Target, the oxidoreductase FAD/NAD(P)-binding domain-containing protein from a Methylobacterium species: MHDHATPGTVLRVAPPAGDFFLDKGRISPVALVSGGVGLTPMMSMLGAIASESPGRPTWYVHGTRNGRVHAMRRELADAGNALSDLRTRTFYAAPDVGDRLGMDYDEEGVVTVGWLIANTPHAEVTYYLCGSTPFLASLAGGLHRAGIPVEQVRFEFFGPTLELEELKPEPALAA

Starting minibinder: PSEEELREMRREHYREIFEELMEMAEEIEEEVDEEKREIIRKEKESAPERFEEALEKNEAREFPKDFFEMLILLAN

The predicted pose of the binder on its target:
């Protein structure tokens, strides 16, 4: 691991910046954790899992404001039919009057490190995080503080630009 | 969008991220001990030039991610 951590030394042991994709051939658990529009690469990852390893233990955890901005529900439902070990959890930070607990979302609030540790196999899982800078700081920092090894946490900044679409997964989604 | 347009949008995206990270660095600097504060101060001084070099090489993504990770590890 590391024994004499300095800022420069710690940076060198961190995962490569280009590592926001599933490792081929691995079936260890994965947690796809997204905030807001950060869910887009998660749908691509779900498609890859459906294609390559549909039995892979998979958690899809998404936080958004409310139902008006809750995207890609049909795509997630389709993934649920294609994967045999998919667990989902959706958090609404500020549910609207028409949003129904248990039907549109599962919890009021935001995704927390405490929830992730309690509800995922944190000793074995790889966390894939995508969202705004504050979302990433809270979850990546919190997972590190809770003792999750840096190699179990992968992240990507998601903004309102089209640049994140260049992270698109392998075309195996068609299978 | 054209490939050139996507590349420029990518650069703008990471410029916005870099600005956010510089603000985050200032916040963390005030919350950590003096040893870590000095490390952050030195990184902040050189970061703009290093980021511009990364942009010139069409490597806009890697530096902000490394900078972010350094900040998170120092803060936690």
């Amino acid at each position: 691991m590391h024994d004499h951590a300095t800022p420069g030394t710690v940076l060198r042991v961190a995962p490569p910046a280009g590592d926001f994709f599933l490792d081929k051939g691995r079936i260890s658990p994965v947690a796809l954790v997204s905030g807001g529009v950060g869910l887009t690469p998660m749908m691509s990852m779900l498609g890859a899992i459906a294609s390559e390893s549909p039995g892979r233990p998979t958690w899809y955890v998404h936080g958004t404001r409310n139902g008006r901005v809750h995207a890609m529900r049909r795509e997630l439902a389709d993934a649920g039919n294609a994967l045999s070990d998919l667990r989902t959890r959706t958090f609404y930070a500020a549910p609207d009057v028409g949003d129904r607990l248990g039907m549109d979302y599962d919890e009021e609030g935001v995704v927390t490190v405490g929830w992730l540790i309690a509800n995922t196999p944190h000793a074995e899982v790889t966390y894939y995080l995508c969202g705004s800078t504050p979302f990433l700081a809270s979850l990546a920092g919190g997972l590190h503080r809770a003792g999750i090894p840096v190699e179990q946490v992968r992240f990507e900044f998601f903004g309102p630009t089209l640049e994140l679409e260049e992270l698109k997964p392998e075309p195996a989604l068609a299978a | 969008p054209s490939e050139e347009e996507l590349r420029e949008m990518r650069r703008e995206h990471y410029r916005e991220i870099f600005e956010e990270l510089m603000e985050m660095a200032e916040e963390i600097e005030e919350e950590v001990d003096e040893e870590k504060r000095e490390i952050i101060r030195k990184e902040k001084e050189s970061a703009p030039e290093r980021f511009e070099e990364a942009l010139e090489k069409n490597e806009a993504r890697e530096f902000p991610k490394d900078f972010f990770e350094m900040l998170i590890l120092l803060a936690n």

Every structure and binding outcome here was computed, and none was measured.

## Mutant 1

The change was Glu20Arg/Leu21Phe/Lys65Gln/Leu73Pro, and the predicted verdict was strongly destabilizing for binding. No reliable pose emerged. Binder Lys65 had formed a salt bridge with target Glu156, which neutral glutamine cannot do, and proline probably strained helix 3 where Leu73 had met target His144. The other edits altered residues that had touched target Thr133 and Phe157, so no single cause stood out.

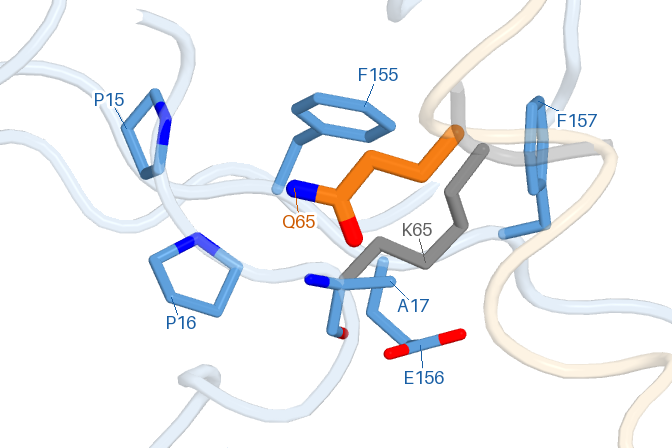
Lys65Gln overlaid on the earlier pose near target Ala17 and Phe155 to Phe157, with the old side chain gray, the new one orange and target residues blue. Only one of the repeated predictions is pictured each time, with dashes for its possible hydrogen bonds; some don't hold up in repeat predictions, and the text doesn't count them.

## Mutant 2

Grafting Glu59Gln/Glu69Gln onto the starting design improved its predicted grip. Binder Glu69 had only grazed target Phe155. In a shifted pose, Gln69 lay against Ala17 and Phe155 and hydrogen-bonded to the backbone of Pro15 and Pro16. An amide can donate hydrogen bonds where a carboxylate cannot, which may explain the gain, although the non-contacting edit at 59 was not tested separately. This became the current lead.

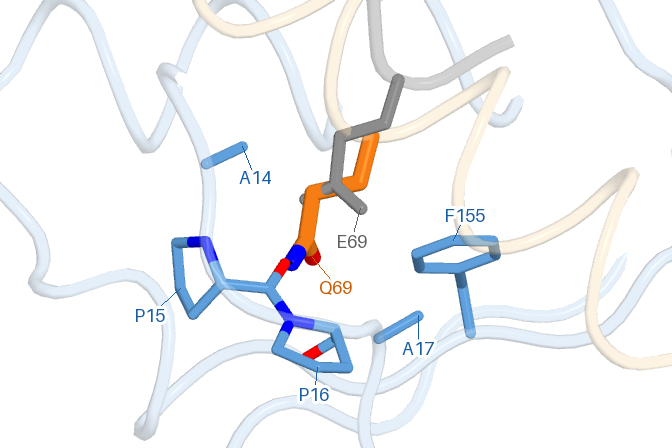
Glu69Gln beside target Pro15, Pro16, Ala17 and Phe155.

## Mutant 3

With Arg7Tyr/Arg10Ser/Leu74Pro, predicted binding weakened sharply. Binder position 7 stayed off the target, and position 10 still only brushed Thr161. Leu74 had rested on target Val13, whereas Pro74 met His144. The pose moved, and binder Lys65 and Asp66 lost hydrogen bonds to the backbone of target Gly18 and Ala17, perhaps because proline distorted helix 3.

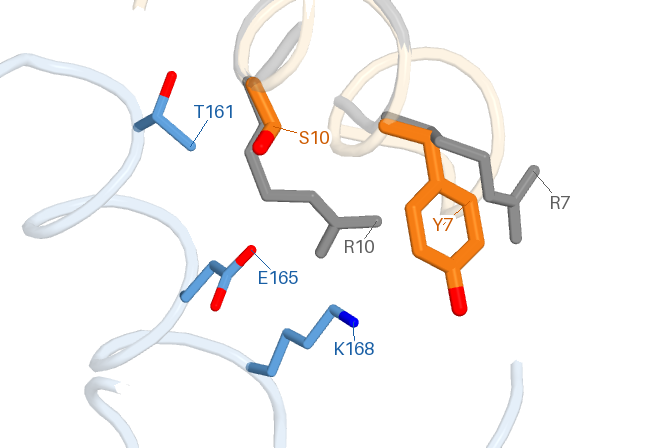
Arg10Ser and Arg7Tyr near target Thr161, Glu165 and Lys168, with the old binder overlaid on the new pose.

## Mutant 4

Lys42Trp/Leu74Val/Asn76Arg was predicted to be strongly destabilizing for binding, and the complex could not be placed with confidence. Binder Asn76 had hydrogen-bonded to target Arg145, so arginine there may have set like charges against each other. Valine also shortened the side chain that had reached target Val13, while Lys42 had had no lasting contact to lose.

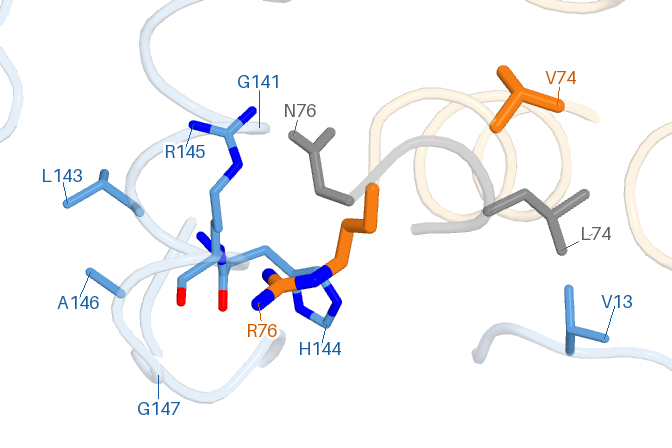
Asn76Arg and Leu74Val overlaid on the earlier pose near target Val13, Gly141 and Arg145.

## Mutant 5

Adding Glu20Thr/Glu43Val/Asn58Gln/Phe68Met to the current lead greatly loosened its modelled grip. Binder Phe68 had covered target Leu136, Ala137, Ala140, Phe155 and Phe157. Methionine kept all but Ala140, though a flexible chain may fill this hydrophobic patch less well than a ring. Thr20 touched target Thr133 without the former hydrogen bond, and binder Tyr14, Asp66 and Gln69 each lost a hydrogen bond too. Positions 43 and 58 remained peripheral.

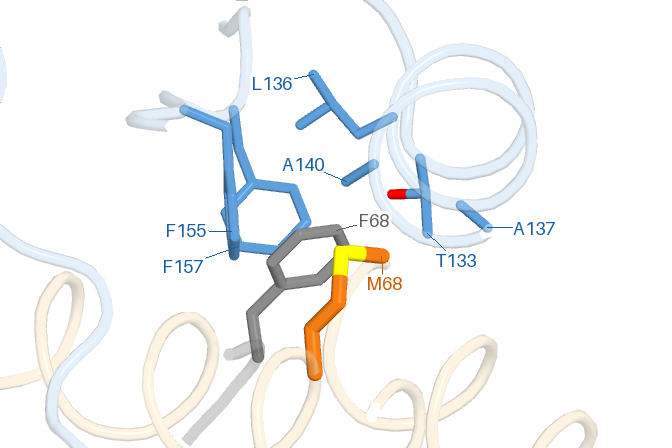
Phe68Met among target Leu136, Ala137, Ala140, Phe155 and Phe157.

## Mutant 6

With Met24Ile/Pro64Ile, predicted binding held steady. Binder Ile24 only skimmed target Ala137, on which methionine had rested, while Ile64 settled against Phe157, which proline had scarcely reached. The pose shifted, and the gains and losses may have cancelled. Neither edit was kept.

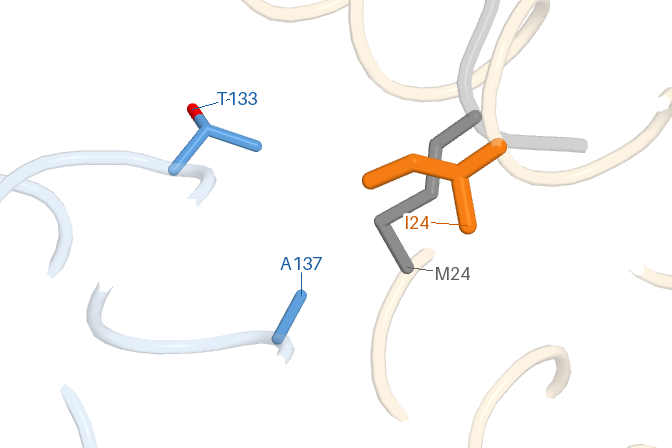
Met24Ile beside target Thr133 and Ala137.

## Mutant 7

For Phe68Lys/Leu73Phe, the computed verdict was heavily destabilizing, and no dependable pose was found. Lysine put a charge where binder Phe68 had covered the hydrophobic patch, a likely penalty. The larger ring at 73 may also have crowded the space leucine had occupied among target Ala14, His144 and Val150.

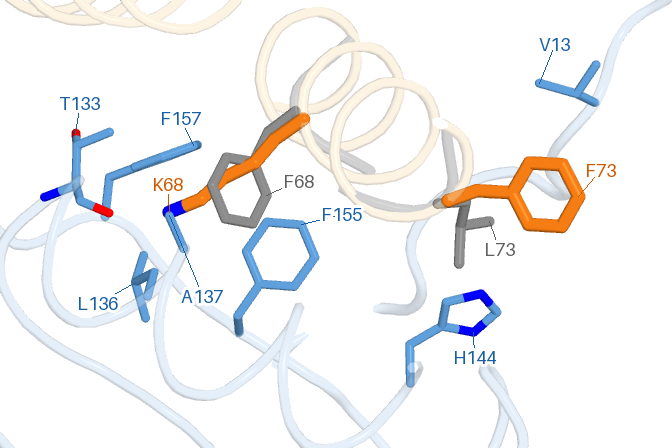
Phe68Lys and Leu73Phe overlaid on the earlier pose near target Leu136, His144, Phe155 and Phe157.

## Mutant 8

Grafting Ile17Tyr/Glu20Trp/Glu62Asp/Lys65Glu onto the current lead severely loosened its predicted grip, leaving the pose unresolved. Binder Lys65 had paired with target Glu156 and hydrogen-bonded to the backbone of Gly18 and Phe155. Glutamate could fill neither role and probably repelled Glu156. Bulky rings at 17 and 20 may have added crowding at target Phe157 and Thr133, while Glu62 had made no stable contact.

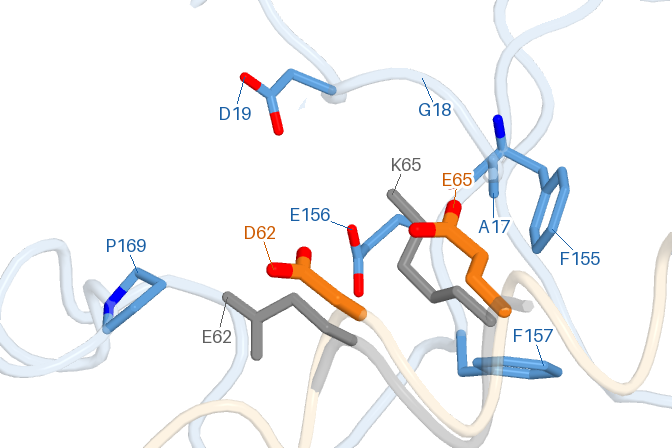
Lys65Glu and Glu62Asp overlaid on the earlier pose near target Ala17, Gly18, Phe155 and Glu156.

## Mutant 9

With Arg10Ile/Ile17Val, computed binding was about unchanged. Binder Ile10 leaned on target Thr161, which arginine had only grazed, and Val17 preserved the contact with Phe157. Binder His13 gained packing and a backbone hydrogen bond at target Phe157, but Arg61 and Gln69 lost packing on Glu156 and Phe155, respectively. The current lead stayed.

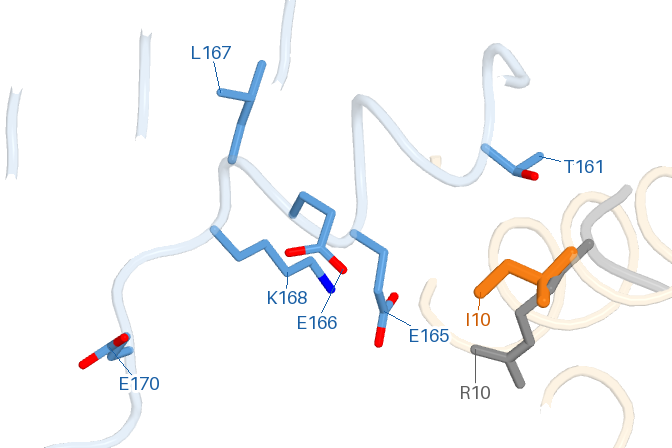
Arg10Ile near target Thr161, Glu165 and Glu166.

## Mutant 10

Ile17Val/Lys44Ala/Ser46Thr/Glu62Gln came out as stabilizing for predicted binding. Binder Gln62 hydrogen-bonded to the backbone of target Ala17, where glutamate had made no lasting contact. Val17 stayed on target Phe157, and binder His13 again moved onto that residue, suggesting that valine left it room. Positions 44 and 46 stayed off the target. Since Val17 had brought no net gain in mutant 9, the new amide was a plausible but unproven contributor. All four edits entered the current lead.

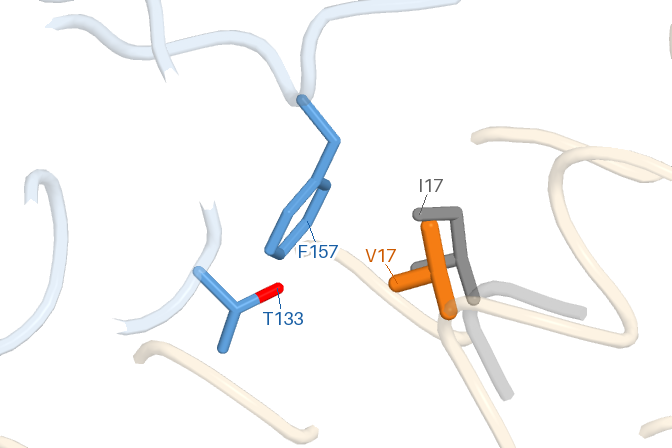
Ile17Val beside target Thr133 and Phe157.

## Mutant 11

Adding Glu20Asp/Glu43Lys/Asp66Ser/Gln69Asp greatly loosened the current lead's expected grip. Binder Asp66 and Gln69 had hydrogen-bonded to the target backbone from Pro15 to Ala17. Ser66 drew away, and Asp69 kept only its packing on Phe155. As the pose shifted, binder Gln62 and Lys65 lost their bonds to the same loop, whose release probably mattered. Asp20 also lost the hydrogen bond to target Thr133, and Lys43 gave up a faint contact with Val13.

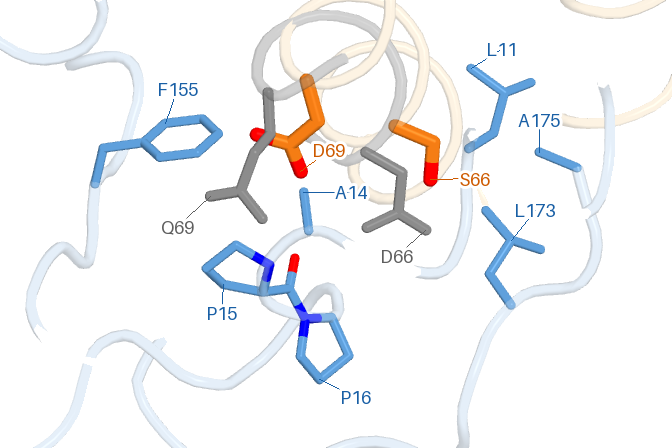
Gln69Asp and Asp66Ser near target Pro15, Pro16, Phe155 and Leu173.

## Mutant 12

With Leu21Val/Arg50Gln, modelled binding held level. Binder Val21 still reached target Phe157, so a smaller hydrophobic side chain seemed sufficient. Arg50 had lain against target Val10, whereas glutamine only brushed it and Pro7. Binder Arg10 and Ala60 picked up contacts with target Glu170. The edits were not carried forward.

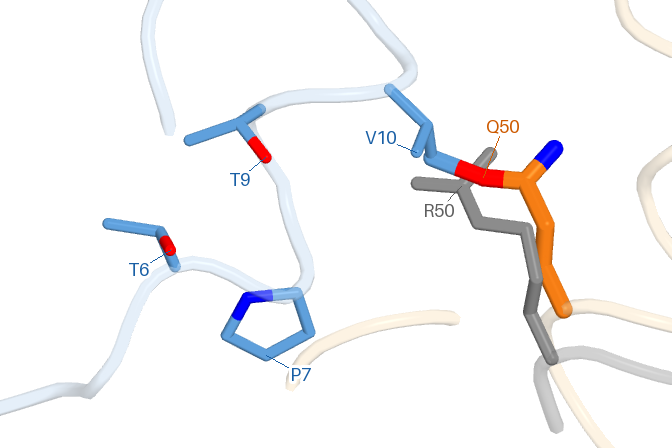
Arg50Gln near target Pro7 and Val10.

## Mutant 13

The change Glu20Phe/Arg50Phe/Arg61Glu/Ile72Ala was computed to be strongly destabilizing for binding, and it yielded no trustworthy pose. Binder Arg61 had formed salt bridges with target Glu156 and Glu166, so reversing its charge probably caused repulsion. Ala72 removed most of a side chain that had covered target Ala137, Ala140 and Gly141. Phe20 could not hydrogen-bond to target Thr133, and Phe50 altered the residue facing Val10. Any of these could have contributed.

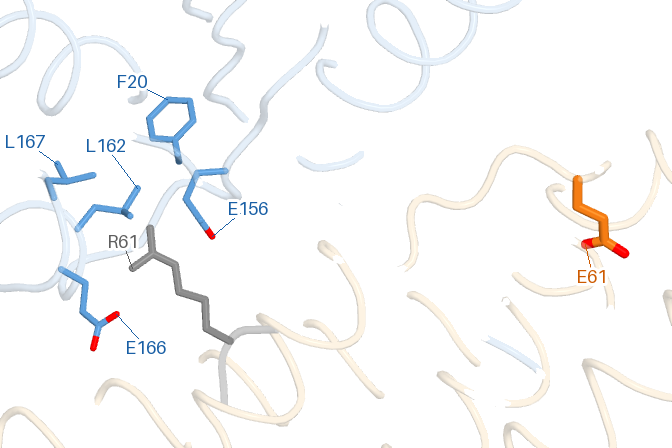
Arg61Glu overlaid on the earlier pose near target Glu156 and Glu166.

## Mutant 14

Grafting Lys42Glu/Arg50Asp onto the current lead loosened its predicted grip. Binder position 42 stayed clear of the target, and the short Asp50 lost target Val10 altogether. The pose shifted, costing binder Leu21 its contact with target Phe157 and Gln62 its bond to Ala17. Glutamine had been tolerated at 50, so aspartate's shortness or the mutant's added negative charge may have been responsible.

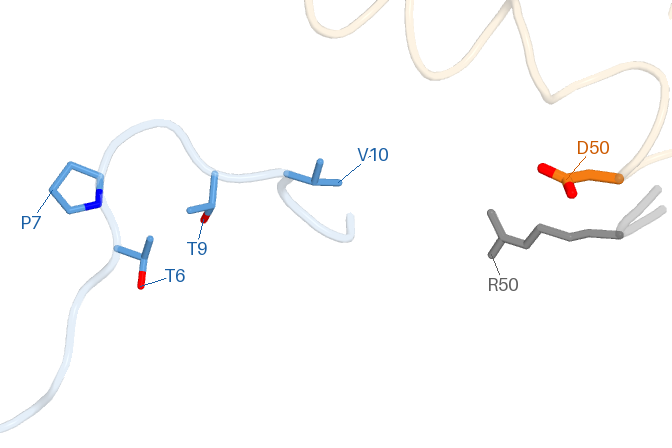
Arg50Asp near target Pro7 and Val10.

## Mutant 15

With Glu19Lys/Glu29Met/Glu53Lys, predicted binding stayed much the same. None of these binder positions had a persistent target contact before or after, which probably explains why even charge reversals were tolerated. Binder Met24 regained target Ala137, but the current lead was retained.

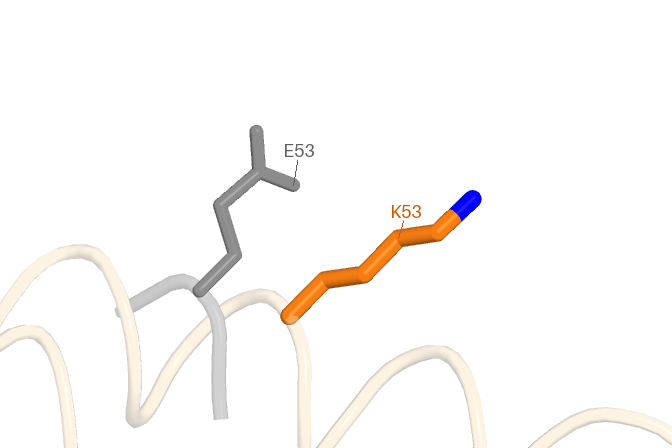
Glu53Lys, with no target residue close enough to be drawn.

## Mutant 16

For His13Phe/Pro64Val/Ala75Ser, the predicted verdict was stabilizing. Binder Phe13 gave up histidine's hydrogen bonds to the target backbone but spread across Phe157, Phe158, Gly159 and Leu162, a largely nonpolar surface suited to its ring. Val64 closed onto target Phe157, and Ser75, like alanine, scarcely reached Arg145. The pose shifted, bringing binder Met9 onto target Thr161. Wider hydrophobic cover probably helped, though no edit was isolated. All three were kept.

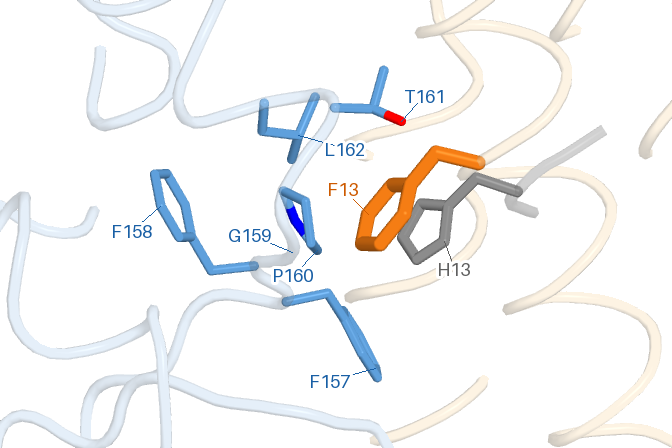
His13Phe against target Phe157, Phe158, Gly159 and Leu162.

## What the predictions favor

Mutant 16, which also carried the edits of mutants 2 and 10, was the best design overall, with a confidently modelled interface and far better predicted binding than the start.

Final sequence: PSEEELREMRREFYREVFEELMEMAEEIEEEVDEEKREIIRKEAETAPERFEEALEKNQARQFVKDFFQMLILLSN

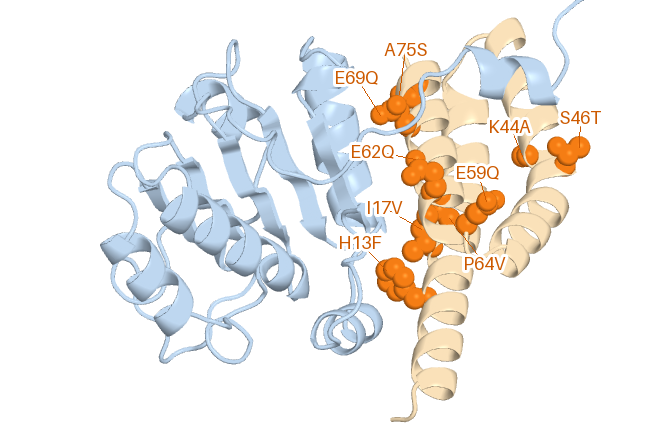
The final complex, with the target pale blue, the binder pale orange and side chains that differ from the start as orange spheres.

The predictions favored hydrophobic cover around target Phe157, with phenylalanine at binder positions 13 and 68 and aliphatic side chains at 17, 21 and 64. Binder Ile72 and Leu73 extended that cover to target Ala140 and His144.

Polar contacts framed this core. The best models kept positive binder Arg61 and Lys65 against target Glu156, and binder Glu20 bonded to target Thr133. Binder Gln62, Asp66 and Gln69 held the backbone of the target's Pro15 to Ala17 loop, with amides preferred over acids at 62 and 69.

The predictions argued against acids at binder positions 50, 61 and 65, losing the ring at 68, replacing Glu20, proline at 73 or 74, and arginine beside target Arg145. Every mutant combined several edits, so these preferences remain inferences about individual positions.